# A nanobody against a helix-turn-helix protein from [Clostridium] leptum

The target was a DNA-binding helix-turn-helix protein from [Clostridium] leptum, or possibly one domain of it. The site lay across helices and their adjoining loops, and the binder was a 113-residue nanobody.

Target sequence: MKNLFGAILQELRKDHKITQKDLADILGVTSKTISNYETGSQFPDLLIIIKLAEYFDVNMDYLGGRTRISSKWETIEKGLEVNNLNLNLDDLLTLDNEDKKLIISFIKRLRKQKSYPQKNKNSI

Starting binder: QVQLVESGGGLVQPGRSLRLSCAASGYTVSRGYSAWYRQAPGKQRELVASIFSDGSTNYADSVKGRFTISRDNGKNTVYLQMNSLKPEDTAVYYCNVPSMTYWGQGTQVTVSS

This is the structural model for those sequences.
Amino acid sequence: MKNLFGAILQELRKDHKITQKDLADILGVTSKTISNYETGSQFPDLLIIIKLAEYFDVNMDYLGGRTRISSKWETIEKGLEVNNLNLNLDDLLTLDNEDKKLIISFIKRLRKQKSYPQKNKNSI
Amino acid sequence: QVQLVESGGGLVQPGRSLRLSCAASGYTVSRGYSAWYRQAPGKQRELVASIFSDGSTNYADSVKGRFTISRDNGKNTVYLQMNSLKPEDTAVYYCNVPSMTYWGQGTQVTVSS
């Protein structure tokens, strides 16, 4: 059985520099239980998954391997509201696919421009 | 943007009680994980108590039955009620919110024997 959850959990734990025992103490389980989660020998119930999402401050779809976006949806919405943009995720999601592709292409272009500030102005 | 301010520490005699407070700004304590850690001289920082959004709590074995973590969602504050204090509870106590990311400055608790 492919264990995306266990691999993601181990990566999160190591990125936060905590041991299996540390995480076990945080959740109120045993170190063996954390090891079993990471190897796939045991899967947590929903309440443990929710606590893991709260502790690591990630969304549950990230823990399940359904997305590479770890941010909670509230944090994403706040990021989109910078300078009173008032972007509603529903407005974005209801665009047809061609309009979505256009927006994505603009985002990619802007990100490339910000990565390369002008170095050679021919004057100091 | 997240700030944590601990208070309530001090010098007390064994058997007495203290209540620590952690006032949070930039983080909503009712919607997430909060914890108290402590670090004694010459020891590593250790988890004392944790509380999750559903109200469930966990405690280190050394403090079970004596310490209680709680929160006041209206004040956005996390508490640690410490009863029956012992000299081995002497440490700097730190408030922590999720993933080891945000820490307060710590508050000293000294239990003199």
């Amino acid at each position: 059985m492919k264990n995306l959850f266990g691999a993601i959990l181990q990566e999160l734990r190591k990125d936060h520099k905590i041991t299996q025992k540390d995480l076990a103490d945080i959740l109120g389980v045993t170190s063996k239980t954390i090891s079993n989660y990471e190897t796939g020998s045991q899967f947590p119930d929903l309440l443990i998954i929710i606590k893991l999402a709260e502790y690591f401050d990630v969304n549950m779809d990230y823990l399940g391997g359904r997305t590479r976006i770890s941010s909670k949806w509230e944090t994403i919405e706040k990021g989109l509201e910078v300078n009173n943009l008032n972007l509603n995720l529903d407005d974005l999601l209801t665009l047809d696919n061609e309009d979505k592709k256009l927006i994505i292409s603009f985002i990619k272009r802007l990100r490339k421009q910000k990565s390369y500030p002008q170095k050679n102005k021919n004057s100091i | 943007q997240v700030q944590l301010v601990e208070s309530g520490g001090g010098l007390v005699q064994p058997g007495r009680s203290l209540r620590l407070s952690c006032a949070a700004s930039g983080y909503t304590v009712s919607r997430g994980y909060s914890a108290w850690y402590r670090q004694a001289p010459g020891k590593q920082r250790e988890l004392v108590a944790s509380i999750f959004s559903d109200g469930s709590t966990n405690y280190a074995d050394s403090v079970k039955g004596r310490f209680t973590i709680s929160r006041d969602n209206g004040k956005n504050t996390v508490y640690l009620q410490m009863n029956s204090l012992k000299p081995e509870d002497t440490a700097v106590y730190y408030c922590n919110v999720p993933s080891m990311t945000y820490w307060g400055q710590g508050t000293q608790v000294t239990v003199s024997s």

Residues are numbered sequentially along each chain, without an antibody numbering scheme. Every structure and outcome here reflects a computational prediction of the interface, and none was measured in a laboratory.

Initially, the binder's Tyr33 in CDR1 lay against the target's Ile26, Glu54 and Tyr55, while framework Leu47 covered the target's Asp25 and Ile26. CDR2 met the target at Ile26, Lys51 and Glu54, and CDR3 reached its Tyr55, Phe56 and Asp57. Each mutant was built on and compared with the parent sequence, meaning the best design so far. Substitutions always refer to the binder.

## CDR3 and the CDR2 contact surface

P98K replaced a CDR3 proline that rested on the target's Asp57. This variant was predicted to bind more avidly than the parent sequence, and it was carried forward. Lys98 kept the packing and added a salt bridge to Asp57, while the binder's Ser99 gained a hydrogen bond to the target's Tyr55. Charge complementarity probably explained the gain.

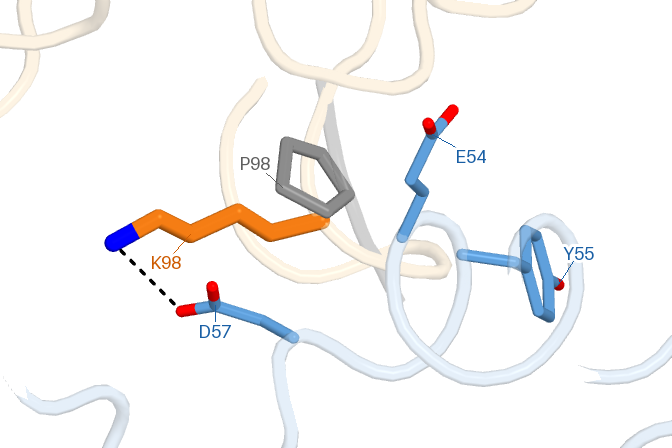
P98K near Glu54, Tyr55 and Asp57, with the old side chain gray, the new one orange and target residues blue. These views use one predicted model apiece and draw its polar contacts as dashes; a bond that most other predictions lack is treated as absent in the text.

F52H changed a CDR2 phenylalanine that lay across the target's Ile26, Leu27, Lys51 and Glu54. When introduced, it severely impaired predicted binding, and no reliable complex emerged. Histidine is smaller and more polar, so it probably covered these side chains poorly.

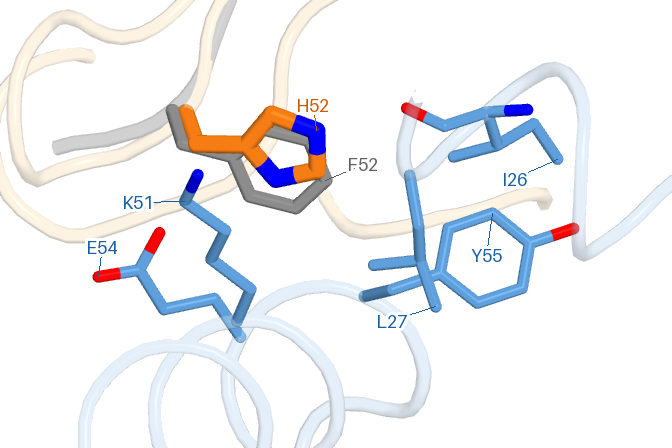
F52H overlaid on the parent's pose, beside target Ile26, Leu27, Lys51 and Glu54.

S56R+S99L replaced two serines. Ser56 in CDR2 hydrogen-bonded to the target's Lys51, and Ser99 bonded to its His16 and Tyr55 and touched Phe56. Carrying both, the nanobody was predicted to be a far weaker binder, with no dependable pose. Arginine might have repelled Lys51, or leucine might have crowded CDR3.

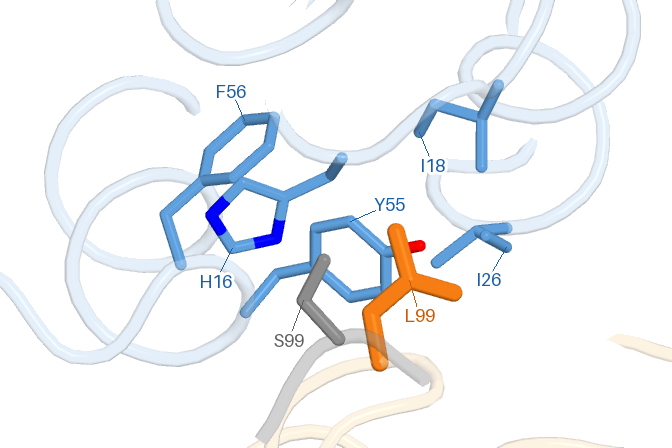
S99L overlaid on the parent's pose, near target His16, Tyr55 and Phe56.

S50N+S99G altered Ser99 again, along with CDR2's Ser50, which hydrogen-bonded to the target's Ile26 backbone. This binder was expected to bind more avidly, and it became the parent sequence. Asn50 preserved the Ile26 bond, while Gly99 kept only a backbone-to-backbone bond with Tyr55. The serine's other contacts seemed dispensable here, but the contacts did not explain the gain, and neither substitution could be credited alone.

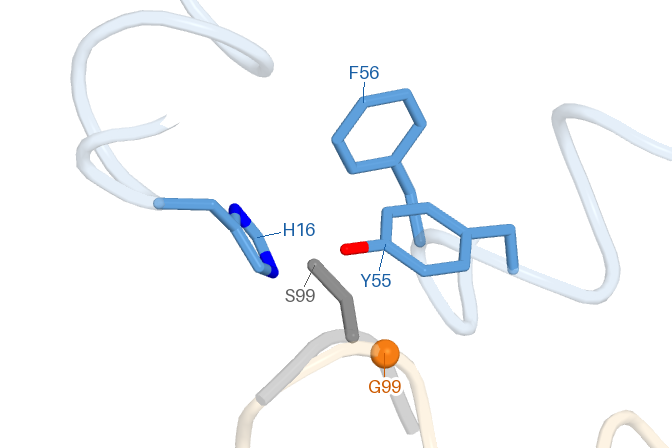
S99G beside target His16, Tyr55 and Phe56.

## CDR1 and the residues facing Ile26

Y27F+F52H combined a change at CDR1's Tyr27, which had no consistent target contact, with one at Phe52, then against the target's Ile26, Lys51 and Glu54. Placed in the parent sequence, the pair shifted predicted binding very unfavorably. The binder docked differently, with His52 hydrogen-bonded to the target's Asp22 and Phe27 still uninvolved. Histidine was the likely cause, given its earlier effect alone.

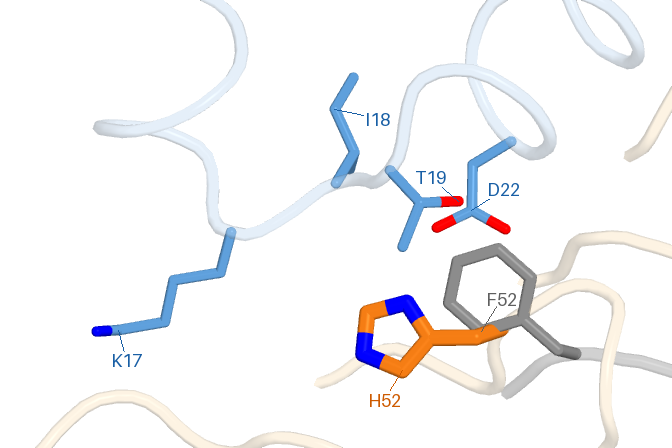
F52H with the two binders superimposed, near target Lys17, Ile18, Thr19 and Asp22.

G32K+N50F changed CDR1's Gly32, which grazed the target's Glu54, and Asn50, which bonded to its Ile26 backbone. The variant was predicted to bind about as well as the parent sequence and was not kept. Lys32 stayed peripheral, and Phe50 traded the hydrogen bond for packing on Ile26 and Tyr55. The binder's Tyr33 moved its contacts from Ile26 toward Glu54, and Lys98 lost its salt bridge, so gains and losses may have canceled.

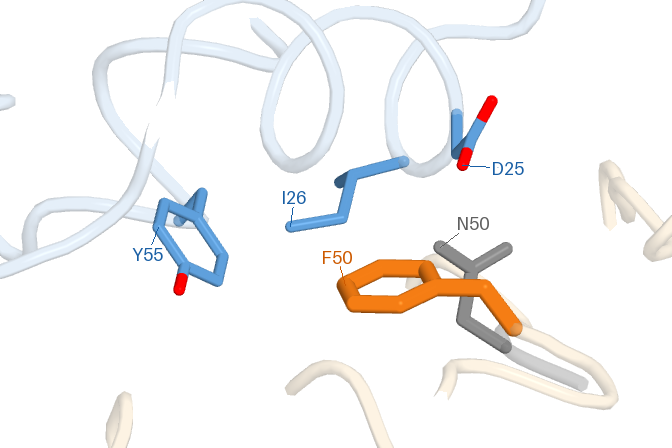
N50F beside target Asp25, Ile26 and Tyr55.

N50S+F52N restored the original serine at the Ile26 backbone contact and replaced the ring lying on the target's Ile26, Lys51 and Glu54. Introducing the pair greatly impaired predicted binding and left the pose uncertain. Serine had served in earlier parents, so suspicion fell mainly on the small, polar Asn52.

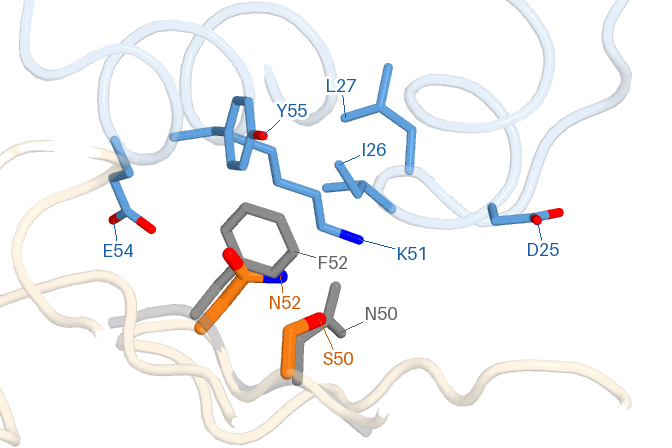
N50S+F52N near target Ile26, Leu27, Lys51 and Glu54.

## The Asp57 contact and the CDR1 edge

K98E reversed the charge of the lysine paired with the target's Asp57. Carrying it, the nanobody was predicted to be a much weaker binder and could not be placed with confidence. Repulsion between neighboring carboxylates was the likely reason.

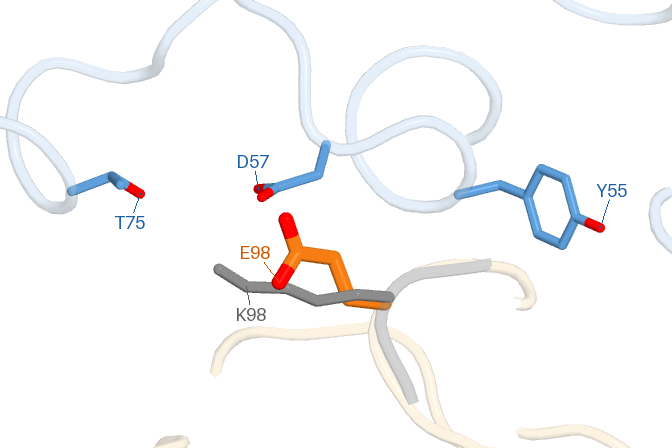
K98E overlaid on the parent's pose, near target Tyr55, Asp57 and Thr75.

G32Y+K98N replaced the glycine skimming the target's Glu54 and the lysine bridging to its Asp57. This binder was expected to bind about as avidly as the parent sequence, which was retained. Asn98 touched Asp57 without a salt bridge, and Tyr32 only brushed Glu54 and Glu74. The binder's Tyr33 gained packing and a backbone bond with Glu54, perhaps compensating for the lost charge pair.

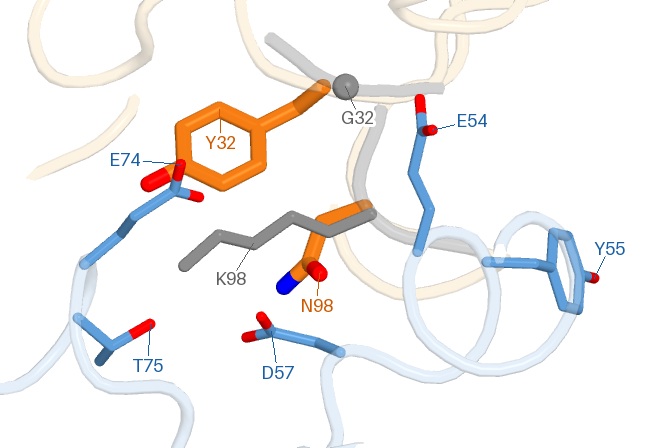
G32Y+K98N near target Glu54, Asp57 and Glu74.

G26N changed a CDR1 glycine with no persistent target contact. It left predicted binding essentially where it was and was not adopted. Asn26 also stayed off the interface, which probably explained the result, although the binder's Tyr33 picked up packing against the target's Glu54.

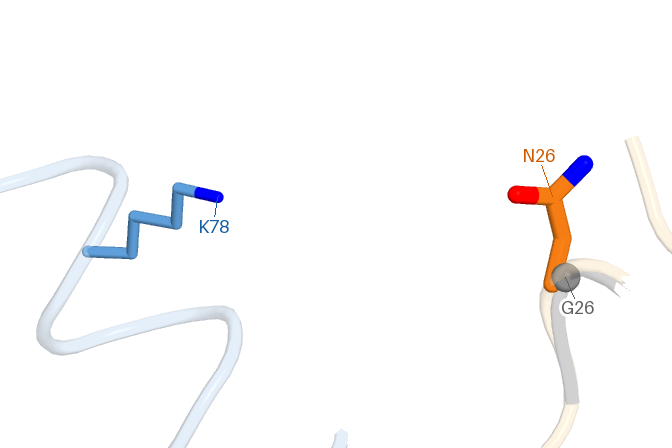
G26N with target Lys78.

## The surface around Lys51 and Tyr55

F52L put an aliphatic side chain in place of the ring on the target's Ile26, Lys51 and Glu54. The variant was predicted to bind far less avidly, and no convincing pose was found. Hydrophobicity alone appeared insufficient, since branched leucine lacks phenylalanine's broad, flat face.

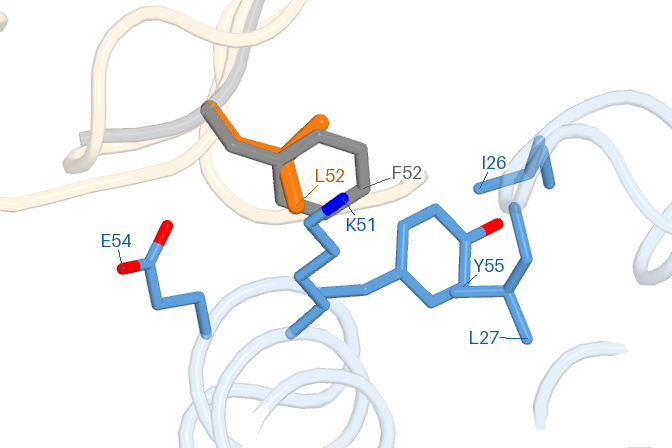
F52L overlaid on the parent's pose, near target Ile26, Leu27, Lys51 and Glu54.

M100P replaced a CDR3 methionine that leaned on the target's Ile18. When introduced, it improved predicted binding, and this mutant became the parent sequence. Pro100 instead sat against the target's His16 and Tyr55, and the binder's Tyr33 gained a backbone bond to Glu54. Proline may have both stiffened the loop and fitted well against those rings.

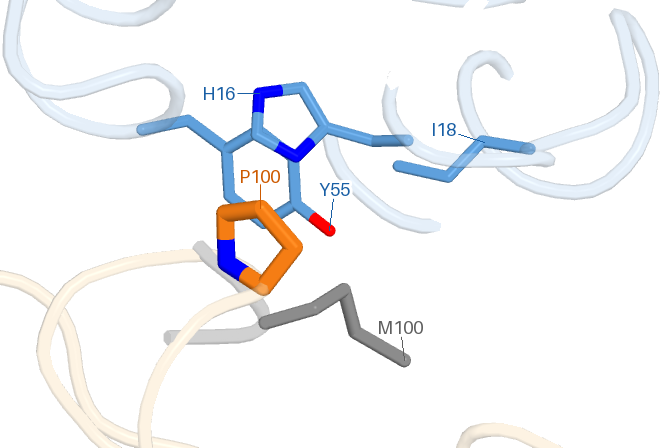
M100P among target His16, Ile18 and Tyr55.

F52V+G99I changed Phe52, now against the target's Lys51 and Glu54, and Gly99, now only grazing its Tyr55. Carrying both, the nanobody was predicted to be a far weaker binder, without a trustworthy pose. Valine probably covered too little surface, though isoleucine might also have strained CDR3.

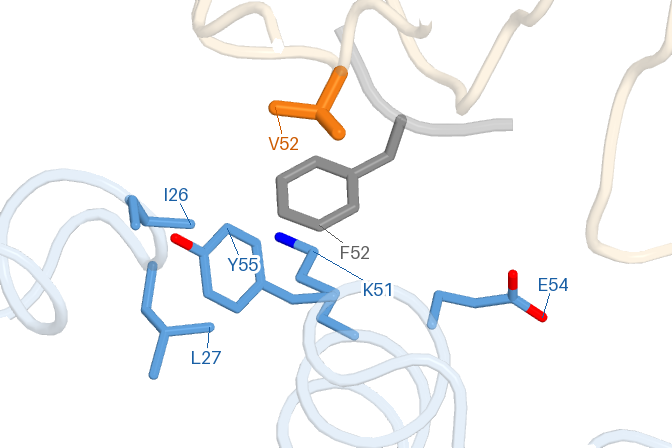
F52V near target Ile26, Leu27, Lys51 and Glu54.

## The Ile26 backbone and the interface rim

N50H replaced the asparagine bonded to the target's Ile26 backbone. This binder was expected to bind much less avidly than the parent sequence. His50 kept the bond and added packing on Ile26, and Gly99 regained its backbone bond to Tyr55. However, the binder's Leu47 lost contact with Asp25 and Ile26, and Tyr33 lost its Glu54 bond. Disturbed neighbors may have mattered more than bulk itself, since phenylalanine had been tolerated here alongside G32K.

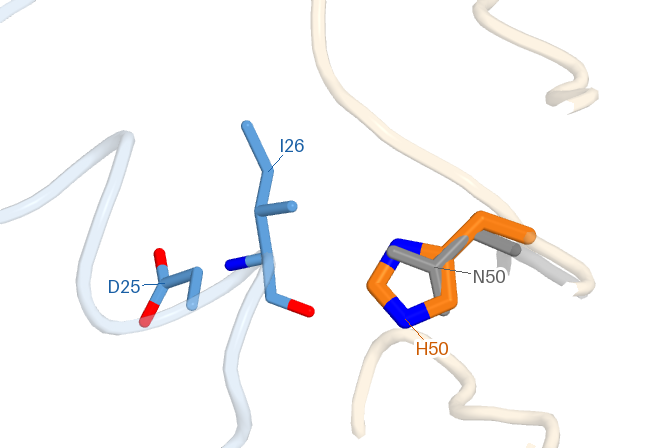
N50H beside target Asp25 and Ile26.

G32R lengthened the residue that skimmed the target's Glu54. In the parent sequence it left predicted binding about the same, and it was not kept. Arg32 formed a salt bridge with the target's Glu74 but also approached its Lys78, so attraction and repulsion may have balanced.

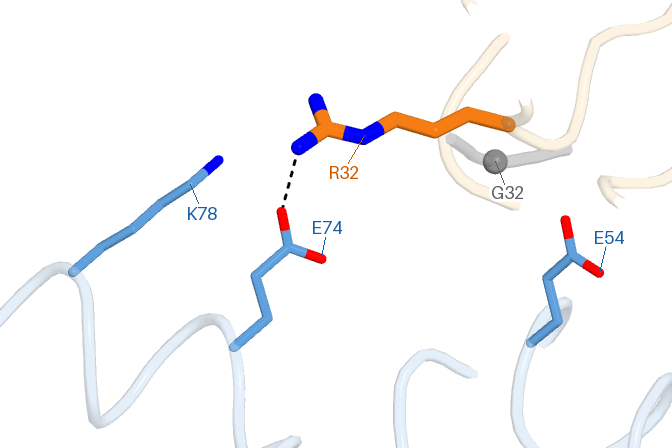
G32R near target Glu54, Glu74 and Lys78.

N58Y replaced another CDR2 asparagine hydrogen-bonded to the target's Ile26 backbone. The variant was predicted to bind less avidly than the parent sequence. Tyr58 lay against the target's Asp25 and Gly28 instead, and that packing apparently did not repay the lost bond.

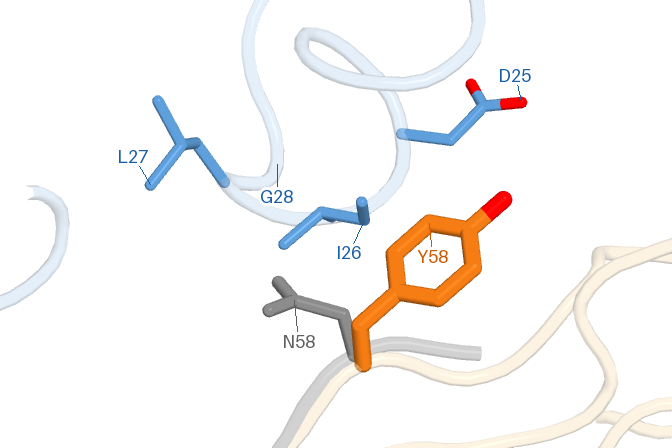
N58Y beside target Asp25, Ile26 and Gly28.

## The CDR3 loop and position 52

K98L+G99L replaced the lysine paired with the target's Asp57 and the glycine near its Tyr55. Introducing both strongly impaired predicted binding. Leu98 made only glancing contact with Glu54 and Tyr55, while Leu99 rested on Phe56. The missing salt bridge, the added bulk at position 99, or both could have been responsible.

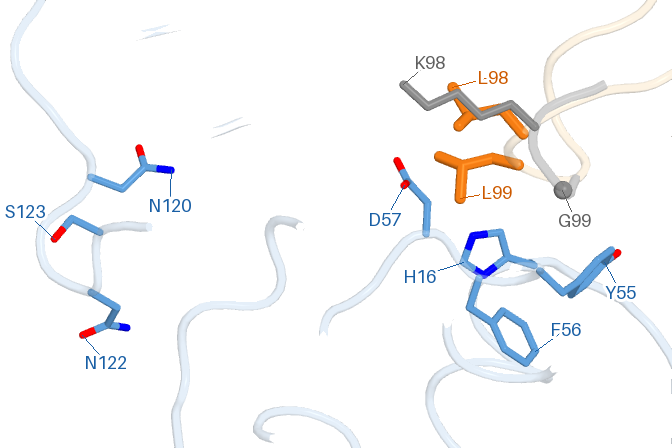
K98L+G99L near target His16, Tyr55, Phe56 and Asp57.

F52W enlarged the ring lying on the target's Lys51 and Glu54. Carrying it, the nanobody was predicted to bind about as well as the parent sequence, which stayed in place. Trp52 additionally reached Ile26, Leu27 and Tyr55. A large aromatic face seemed to suit this patch, but wider coverage brought no clear benefit.

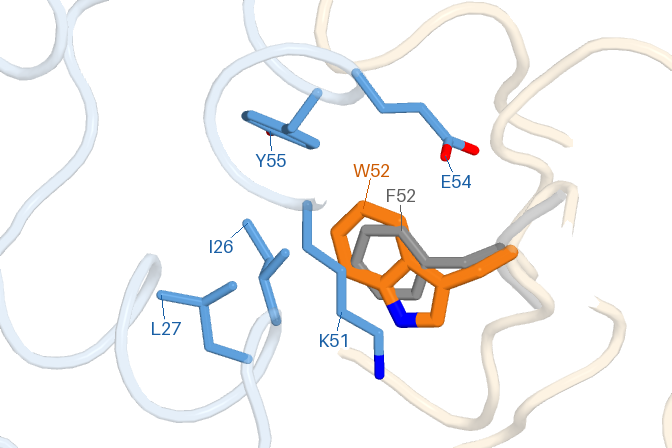
F52W against target Ile26, Leu27, Lys51, Glu54 and Tyr55.

## What this target wanted from a binder

The best design carried S50N+P98K+S99G+M100P. It was predicted to bind far better than the starting nanobody, and its interface was modelled with confidence.

Final binder: QVQLVESGGGLVQPGRSLRLSCAASGYTVSRGYSAWYRQAPGKQRELVANIFSDGSTNYADSVKGRFTISRDNGKNTVYLQMNSLKPEDTAVYYCNVKGPTYWGQGTQVTVSS

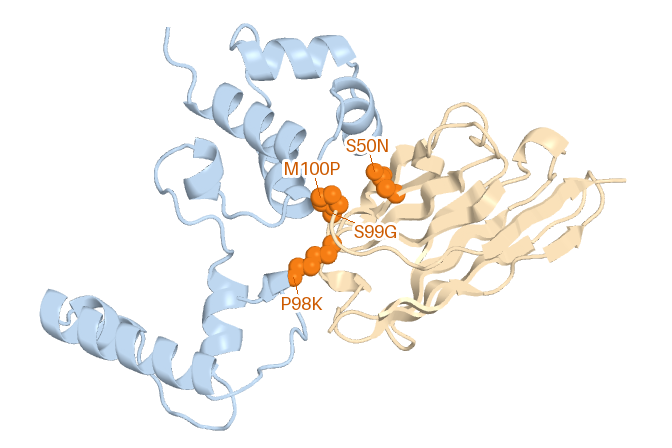
The final complex, with the target pale blue, the binder pale orange and side chains changed from the start as orange spheres.

The predictions favored a large aromatic, phenylalanine or tryptophan, at binder position 52 against the target's Lys51 and Glu54. They favored asparagines at 50 and 58, both bonded to the target's Ile26 backbone, although Asn50 was gained only together with Gly99. In CDR3 they favored lysine at 98 facing Asp57, a small residue at 99, and proline at 100 against His16 and Tyr55. The binder's Tyr33, Leu47, Ser53 and Ser56 also carried the modelled interface, but none was varied alone. Changes at binder positions 26 and 32 offered no evident gain.

The predictions argued against smaller or aliphatic residues at 52, a negative charge at 98, histidine at 50 and tyrosine at 58. Bulky aliphatic residues at 99 also looked risky, though they were tested only alongside other substitutions.